Designing a nanobody against a fungal cytochrome b5 domain protein

The target was a fungal protein containing a cytochrome b5 heme-binding domain. Its binding site was made of strands and neighbouring loops, with some helical residues alongside, and mixed hydrophobic side chains with polar and charged ones.

Target sequence: MVPPTTTKPPPKPSAKRGKVMLAPGHGPLDWANLKKSGQDLRGVDTLLRVTPSMLKEHRTRDDAWSAFNGKVYNVTSYLPYHPGGEKELMRVAGRDGSKLFALTHAWVNLDYMLDACLIGFLVPEP

The binder was a nanobody of 113 residues, a single antibody domain with three variable loops, CDR1, CDR2 and CDR3. Residues are numbered sequentially along each chain, not by an antibody scheme.

Starting nanobody: DVQLQASGGGSVQAGGSLRLSCVASQNIRNGDIMGWYRQVPGSQRERVALIMDDRTSYAGSVEGRFTISRDNAKNSIYLQMNNLKPEDSAVYYCRAYIGGDYWGQGTQVTVSS

In silico complex, binder last:
């Protein structure tokens, strides 16, 4: 098991959004460093063809998958780093989150943010 | 077993282009996933691009510059690599999930400044 490598000095959280700050060590640079660390953020050894039924099995804080534009990501490790908070991202855990995120996160490049978390593709039920 | 034969690597100056090919020994069927990975010495192998049917996924570092495509009649996938950068230098491996998990032998890409 590779230990986490997000221990570099954290960037300061942005205060311009107001009142709530992410926990220390969970800023955007910390996420970028974690992605580059080689730590397993996917939790699977292969790529999967994921049905909606399979997706629904992964909807808890400790085991969260979501689909965006046909791609399925393990978002579990990203939850503490999400700028909108864990609660907002958990709204799409176990579900296709494409429409909700497009309405609320049009400026966020999810493919870039979650590229190290990709576990497969969303497919129809057989 | 499925055999994957990768080719098309070589040396190119920064800003240039290369096209990689990977031929599979079995037919590529609906739902099969294929793709390209790359590795520099001393680093873990990283995903570059994947394709399943008409769906593609790219690593953030190559999005907009690389294009994966496939030709089922030739049992092949391709990686068109444009605007190459020195950090793209690596051994590129074809990978296939075709009833099992298979890797090609790799083809070297070297990008000079």
């Amino acid at each position: 098991m590779v230990p986490p490598t997000t221990t570099k000095p954290p960037p300061k959280p942005s205060a311009k959004r107001g009142k709530v700050m992410l926990a220390p060590g969970h800023g955007p640079l910390d996420w970028a460093n974690l992605k580059k660390s080689g730590q397993d953020l996917r939790g699977v050894d292969t790529l999967l063809r994921v049905t909606p039924s399979m997706l629904k099995e992964h909807r808890t804080r400790d085991d969260a998958w979501s689909a965006f534009n046909g791609k399925v990501y393990n978002v579990t490790s990203y939850l503490p780093y999400h700028p909108g908070g864990e609660k907002e991202l958990m709204r799409v855990a176990g579900r296709d989150g494409s429409k909700l995120f497009a309405l609320t996160h049009a400026w966020v490049n999810l493919d870039y943010m979650l590229d190290a978390c990709l576990i497969g593709f969303l497919v129809p039920e057989p | 077993d499925v055999q994957l034969q990768a080719s098309g690597g070589g040396s190119v100056q920064a800003g240039g282009s290369l096209r990689l090919s990977c031929v599979a020994s079995q037919n590529i069927r609906n739902g099969d996933i294929m793709g390209w990975y790359r590795q520099v010495p001393g680093s873990q192998r990283e995903r570059v691009a994947l394709i399943m049917d008409d769906r593609t996924s790219y690593a953030g570092s190559v999005e907009g510059r690389f294009t994966i495509s496939r030709d089922n009649a030739k049992n092949s996938i391709y990686l068109q690599m444009n605007n190459l950068k020195p950090e793209d230098s690596a051994v590129y491996y074809c990978r296939a999930y075709i009833g099992g998990d298979y890797w090609g032998q790799g083809t070297q890409v070297t990008v000079s400044s």

All structures and outcomes described here were predicted by computer and judged at the interface, not measured.

In the starting model, the binder's Ile33, Leu50 and Met52 gathered around a hydrophobic patch formed by the target's Leu47, Phe121 and Val123. The binder's Gly31 and Arg55 added hydrogen bonds nearby, while its Tyr97 lay against the target's Thr46 and Leu47. Each step mutated the baseline, meaning the best design so far, and was compared with it. Mutations always refer to the binder.

Step 1. Ile33Met, in CDR1, gave a poorer predicted binder. Isoleucine had rested against the target's Leu47 and Phe121, whereas the methionine variant could not be placed reliably on the target. Both residues are hydrophobic, so the compact, branched shape of isoleucine may have mattered. The starting design remained the baseline.

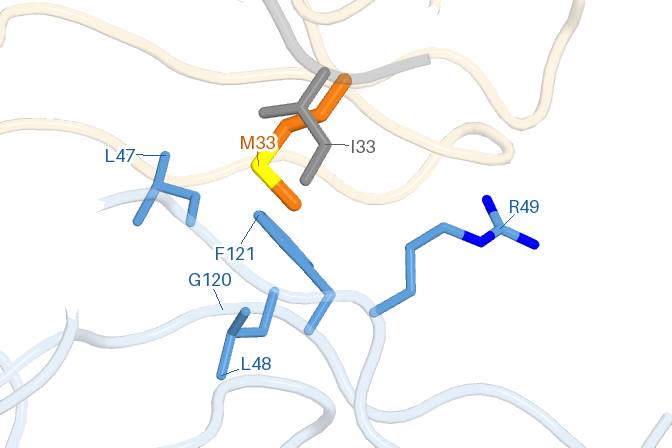
Ile33Met near the target's Leu47 and Phe121, with the old side chain in gray, the new one in orange and target residues in blue. The close-ups each come from a single predicted structure, whose polar contacts are dashed; only those that persist from model to model count as bonds in the text.

Step 2. Ile33Thr underperformed in silico and was dropped. Again the predicted pose was too uncertain to yield contacts. Threonine keeps the branching of isoleucine but is smaller and polar, and probably offered too little greasy surface to the target's Leu47 and Phe121.

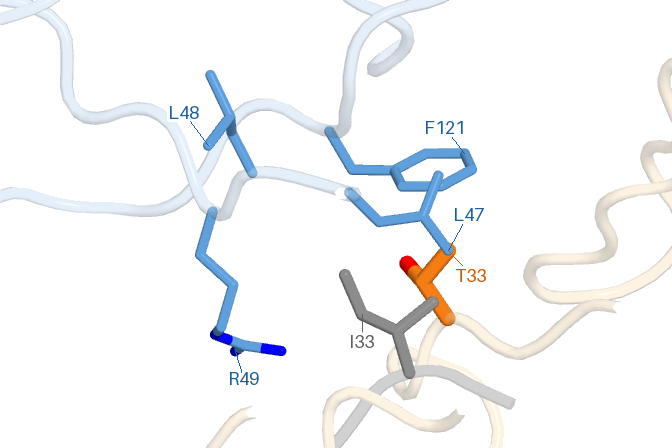
Ile33Thr beside the target's Leu47, Leu48, Arg49 and Phe121.

Step 3. Gly31Ser, Met52Phe and Tyr97His, one in each CDR, together came out behind in the prediction. In the baseline, the backbone of Gly31 had hydrogen-bonded to the target's Arg49, Met52 had touched Arg49, Phe121 and Val123, and Tyr97 had met Thr46 and Leu47. The variant had no dependable pose, and no single mutation could be blamed. None was kept.

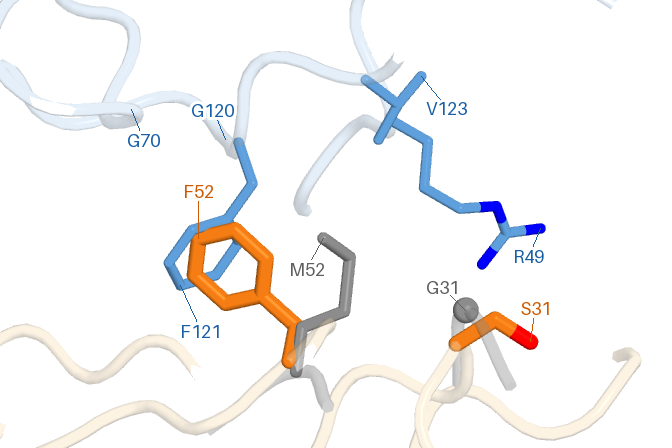
Met52Phe and Gly31Ser near the target's Arg49, Phe121 and Val123, with the variant laid onto the earlier design's pose.

Step 4. Arg55Tyr, in CDR2, was expected to reduce affinity and was discarded. Arginine had lain against the target's Phe121 and hydrogen-bonded to the backbone of Leu122. A rigid tyrosine ring may have been unable to do both, though the variant's placement was too doubtful to tell.

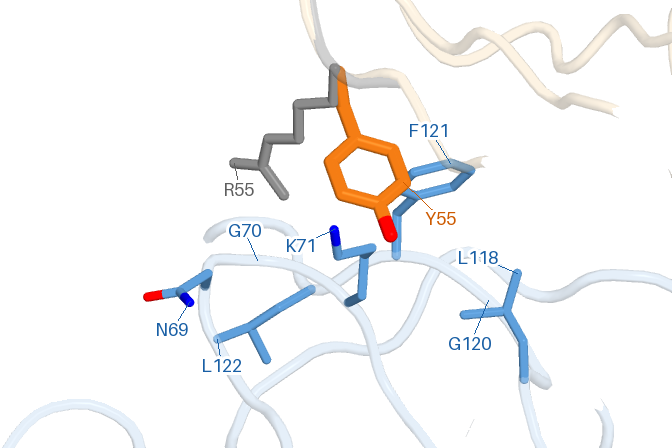
Arg55Tyr near the target's Phe121 and Leu122, with the variant laid onto the earlier design's pose.

Step 5. The combination of Met52Phe, Arg55Asn and Asp101Ser was expected to be a weaker binder. It replaced two CDR2 residues that touched the target's Phe121, along with a CDR3 aspartate that only grazed Thr46. No trustworthy pose emerged. Disturbing CDR2 was a plausible cause, but the effects could not be separated, and the baseline stood.

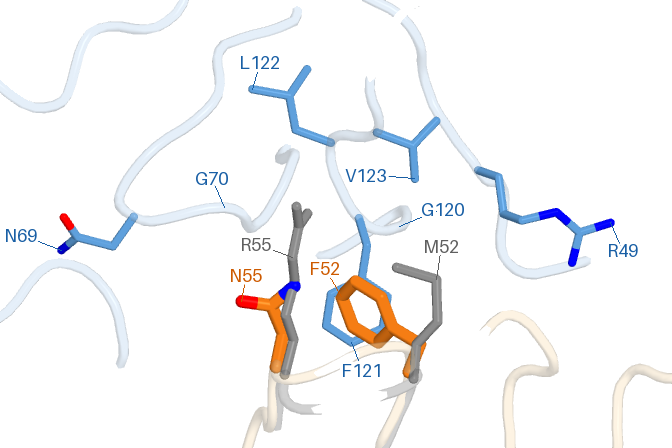
Met52Phe and Arg55Asn near the target's Arg49, Phe121, Leu122 and Val123, with the variant laid onto the earlier design's pose.

Step 6. Ser57Asp, in CDR2, outperformed the baseline in silico by a wide margin. Serine had simply touched the target's Phe121. Aspartate instead lay against the target's Lys71 and formed a salt bridge with it, while the binder's Ile33 gained contact with Arg49. Pairing opposite charges beside the hydrophobic patch probably helped fix the nanobody in place. This variant became the baseline.

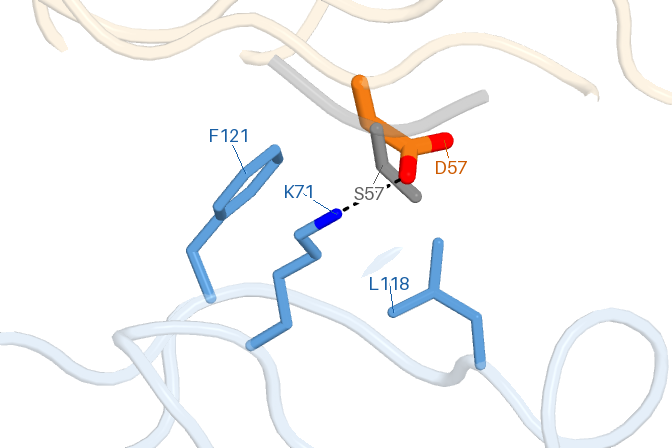
Ser57Asp with the target's Lys71, Leu118 and Phe121.

Step 7. Tyr97His, in CDR3, was expected to enhance affinity and was carried forward. In the current baseline, the tyrosine had leaned on the target's Arg49. Histidine sat against Leu47 and hydrogen-bonded both to its backbone and to Thr46, suggesting that a smaller ring bearing nitrogen atoms suited this loop. The gain came even though the binder's Ile33 lost contact with Arg49 and its Asp101 lost a hydrogen bond to Thr46. The same mutation had been part of step 3, a reminder that a combination says little about each member.

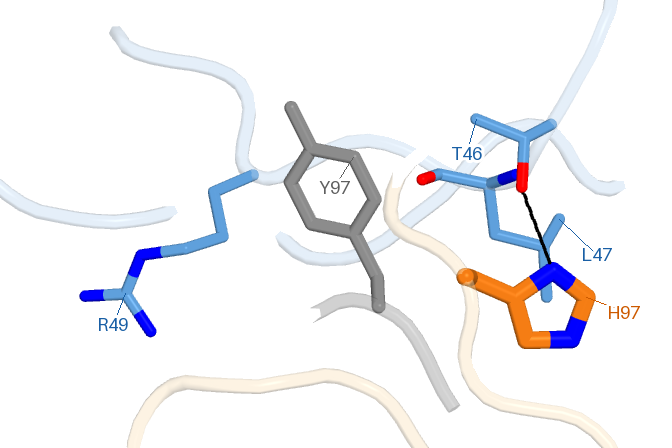
Tyr97His with the target's Thr46, Leu47 and Arg49.

Step 8. Gly31Asp, in CDR1, came out about level in the prediction. Aspartate kept the backbone hydrogen bond to the target's Arg49 and added side-chain contact and a salt bridge, and the binder's Ile33 touched Arg49 again. However, the binder's Arg29 also came close to that arginine, and repulsion may have offset the gain. Gly31 was retained.

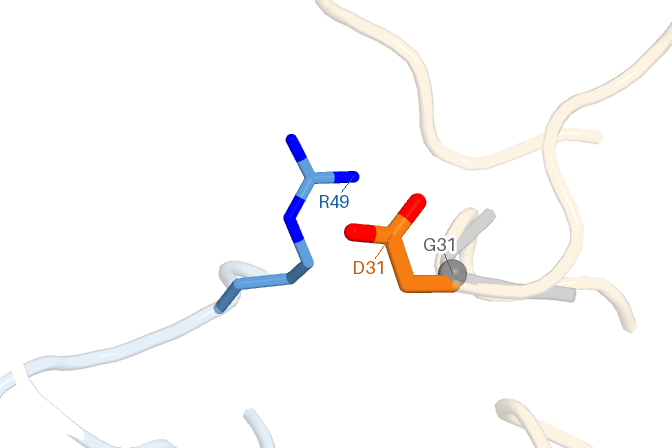
Gly31Asp beside the target's Arg49.

Step 9. Arg29Tyr in CDR1, with Arg95Thr and Asp101Ser in CDR3, produced a better predicted binder. Position 29 made no lasting contact before or after. Arg95 had hydrogen-bonded to the backbone of the target's Asp45, a link that threonine gave up, while Ser101 touched Thr46, which Asp101 had not been reaching.

Elsewhere, the binder's Asp57 gained contact with the target's Phe121. The framework residue Arg47 left the target's Asp115 and Leu118 for a salt bridge with Asp111, at the price of approaching the like-charged Lys71. Credit could not be assigned to any one mutation, and all three entered the baseline.

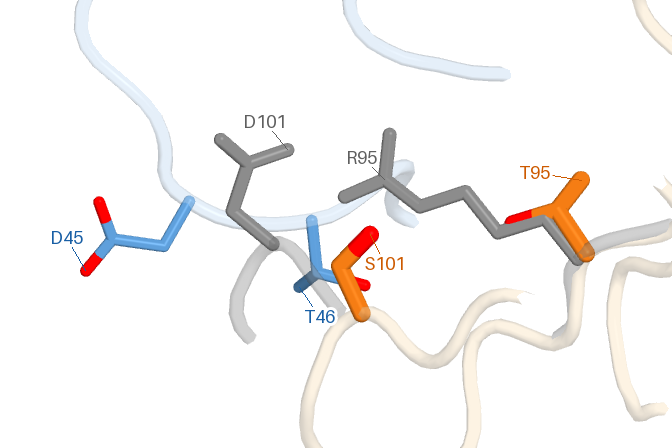
Asp101Ser and Arg95Thr near the target's Asp45 and Thr46, with the old binder laid onto the new pose.

Step 10. Ile33Met, now on this baseline, underperformed in silico and was set aside. This time the contacts could be read. Isoleucine had touched the target's Leu47, Leu48 and Phe121, and methionine kept Leu47 and Phe121 but traded Leu48 for Gly120. Together with steps 1 and 2, this suggested a need for both a branched shape and enough hydrophobic bulk.

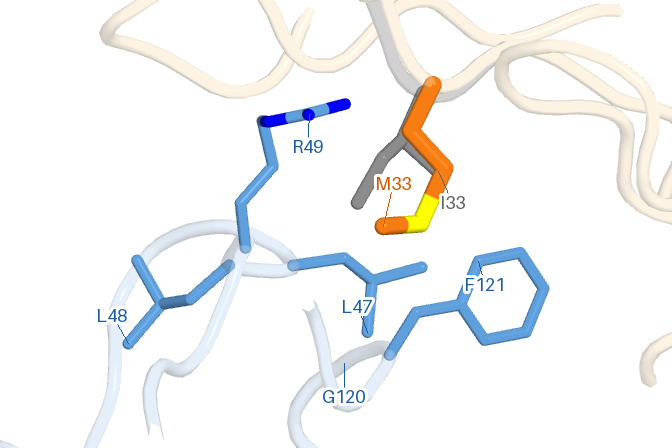
Ile33Met with the target's Leu47, Leu48, Gly120 and Phe121.

Step 11. Met34Leu, in CDR1, left predicted affinity essentially unchanged. Neither side chain engaged the target. A new hydrogen bond from the binder's Arg55 to the backbone of the target's Gly70 brought no evident benefit, and the baseline kept Met34.

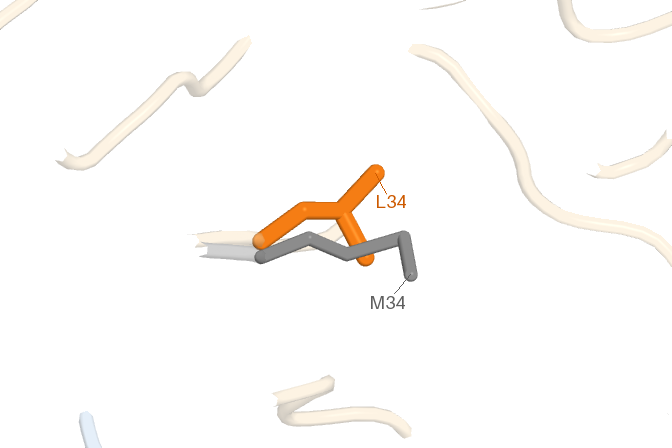
Met34Leu, with no target residue close enough to be drawn.

Step 12. Asp57Gly, Gly100Ala and Ser101Asn together came out far behind in the prediction and were not kept. Asp57 had supplied the salt bridge to the target's Lys71 and contact with Phe121, while the backbone of Gly100 and the neighbouring Ser101 had held Thr46. The variant could not be positioned with confidence. Losing the salt bridge was a likely contributor, although the CDR3 mutations may have added to the damage.

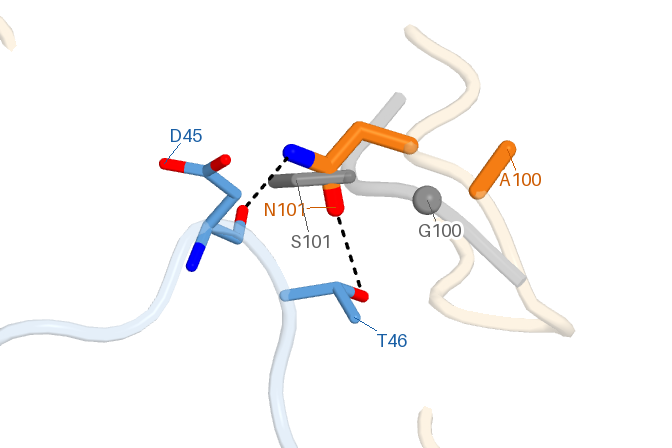
Ser101Asn and Gly100Ala near the target's Asp45 and Thr46.

Step 13. The reversion His97Tyr was expected to be a weaker binder. Tyrosine still lay against the target's Thr46 and Leu47 but lacked histidine's hydrogen bonds to them. A new bond from the binder's Ser101 to the backbone of the target's Asp45 did not compensate. In agreement with step 7, polar bonding seemed to matter more here than ring size, and His97 stayed.

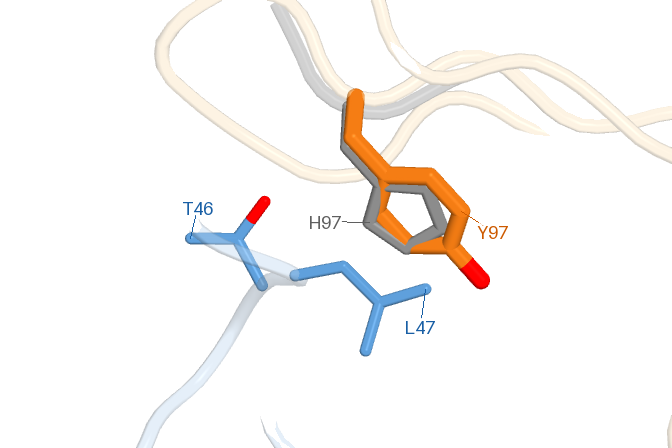
His97Tyr with the target's Thr46 and Leu47.

Step 14. Gly99Arg, in CDR3, performed about the same in silico. Despite its length and charge, arginine found no lasting partner on the target, just as glycine had not. The binder's Arg55 again bonded to the backbone of the target's Gly70, and again this brought no evident gain. The baseline was unchanged.

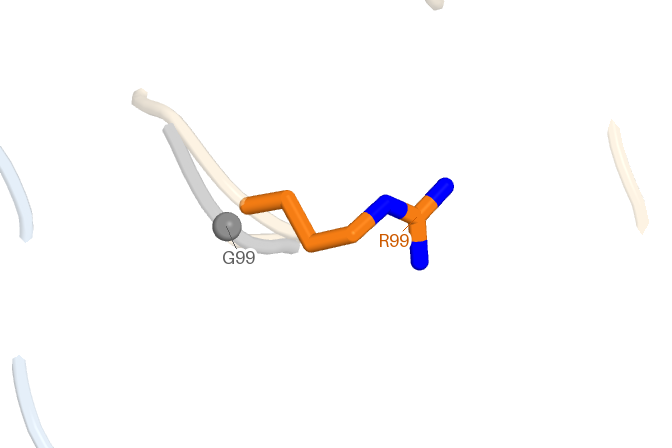
Gly99Arg, with no target residue near enough to appear.

Step 15. Ser101Val, in CDR3, was expected to reduce affinity and was dropped. Valine touched the target's Thr46 as serine had, but the backbone hydrogen bond from the binder's Gly100 to Thr46 disappeared. The binder's Arg47 also moved away from the target's Asp111 and Lys71, returning to Asp115 and Leu118. A branched, nonpolar side chain may have unsettled the loop and shifted the pose.

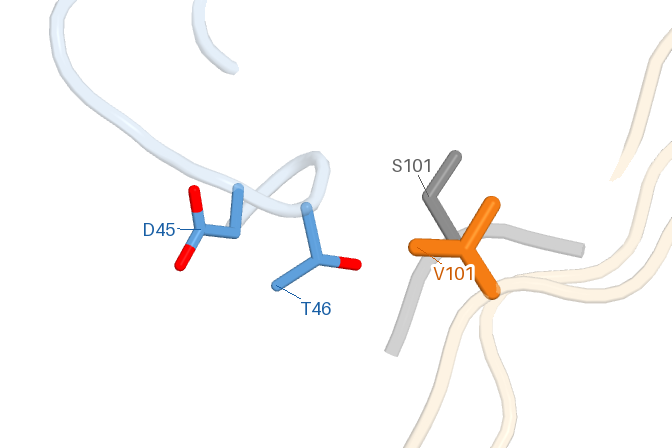
Ser101Val beside the target's Asp45 and Thr46.

Step 16. Asp57Tyr gave a much poorer predicted binder. Tyrosine still touched the target's Lys71 but could form no salt bridge, and contact with Phe121 was lost. The binder's Arg47 gave up the target's Asp111 for Asp115 and Leu118 and approached the like-charged Arg42, while Ser101 came off Thr46. Bulk apparently could not stand in for negative charge, so Asp57 remained.

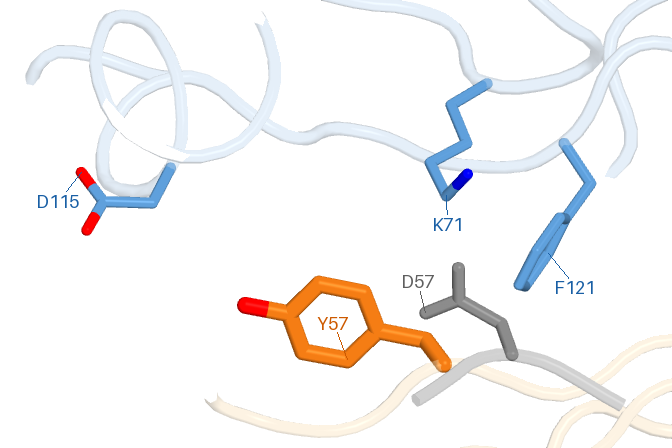
Asp57Tyr with the target's Lys71, Asp115 and Phe121.

Step 17. Gly31Lys, Gly100Leu and Ser101Asn jointly underperformed in silico. Lys31 kept the backbone bond to the target's Arg49 but laid a positive side chain against it. Leu100 only brushed Thr46, losing glycine's backbone bond, whereas Asn101 gained hydrogen bonds to Thr46 and the backbone of Asp45. The binder's Arg47 exchanged its salt bridge with the target's Asp111 for contact with Leu118. The losses seemingly outweighed the gains, but no mutation was isolated, and none was adopted.

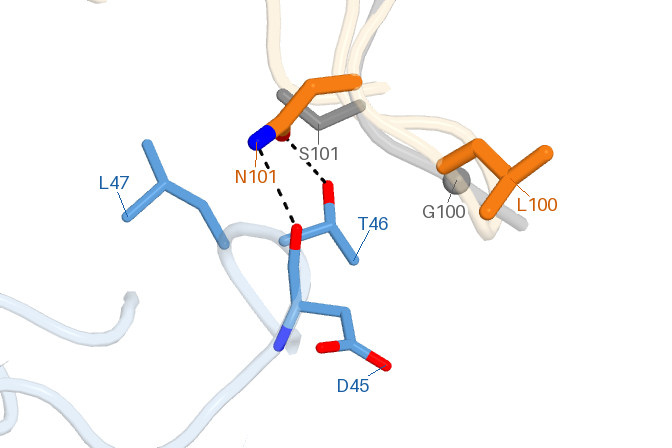
Ser101Asn and Gly100Leu near the target's Asp45, Thr46 and Leu47.

Step 18. Asp53Asn, in CDR2, came out behind in the prediction. Aspartate had formed a salt bridge with the target's Arg49, whereas asparagine, similar in shape but neutral, made no persistent contact. The binder's Arg47 lost its pairing with the target's Asp111, and Asp57 slipped off Phe121. Fresh contacts from the binder's Ile33 to Arg49 and its Arg47 to Leu118 did not make up the difference. The charge appeared to be what counted, and Asp53 was kept.

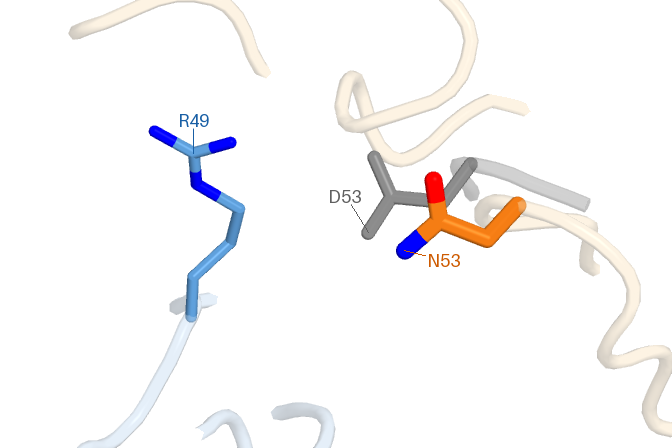
Asp53Asn beside the target's Arg49.

Step 19. The reversion Asp57Ser was expected to be a far weaker binder and was discarded. Serine kept contact with the target's Phe121 and even hydrogen-bonded to Lys71, while the binder's Arg47 gained contact with Leu118. A neutral hydrogen bond thus seemed a poor substitute for the salt bridge, consistent with every other variant at this position.

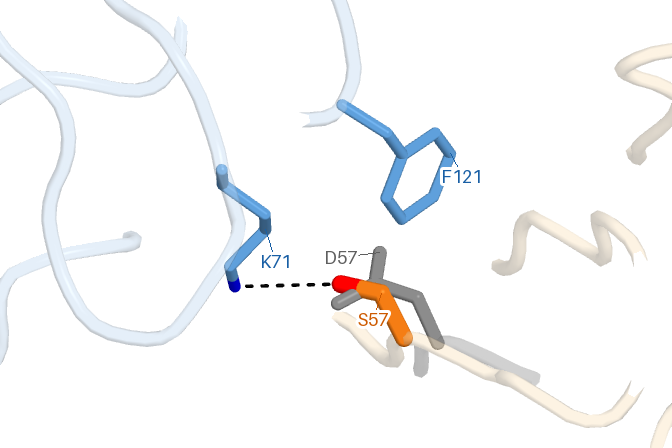
Asp57Ser with the target's Lys71 and Phe121.

The best design overall was the baseline established in step 9, carrying Arg29Tyr, Ser57Asp, Arg95Thr, Tyr97His and Asp101Ser. It far outperformed the starting nanobody in silico, and its interface was predicted with confidence.

Final nanobody: DVQLQASGGGSVQAGGSLRLSCVASQNIYNGDIMGWYRQVPGSQRERVALIMDDRTDYAGSVEGRFTISRDNAKNSIYLQMNNLKPEDSAVYYCTAHIGGSYWGQGTQVTVSS

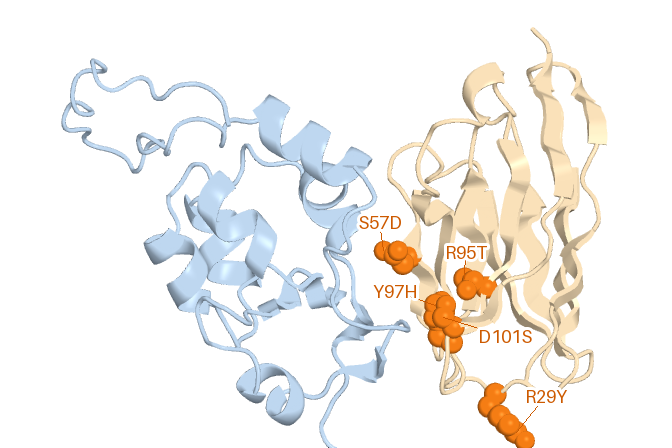
The whole final complex, with the target in pale blue, the binder in pale orange and the side chains that differ from the start as orange spheres.

For this target, the predictions favored a hydrophobic centre flanked by acidic side chains. The binder's Ile33, Leu50 and Met52 covered the target's Leu47, Phe121 and Val123. Isoleucine was preferred at 33 over both methionine and threonine, while Leu50 was never varied and Met52 changed only in combinations. The strongest preference was for aspartate at 57, facing the target's Lys71, followed by aspartate at 53, facing Arg49. Arginine at 55, bonded to the backbone of the target's Leu122, was preferred over tyrosine.

Along the target's Thr46 and Leu47, the predictions favored a hydrogen-bonding histidine at binder position 97 and serine over valine at 101. Glycine at 100 supplied a backbone bond, although it was never replaced alone. The changes to avoid were neutralising either CDR2 aspartate at 53 or 57, reshaping Ile33, and replacing His97 or Ser101 with tyrosine or valine, respectively. Mutations at 34 and 99, away from the target, and an extra salt bridge from 31 offered no predicted gain.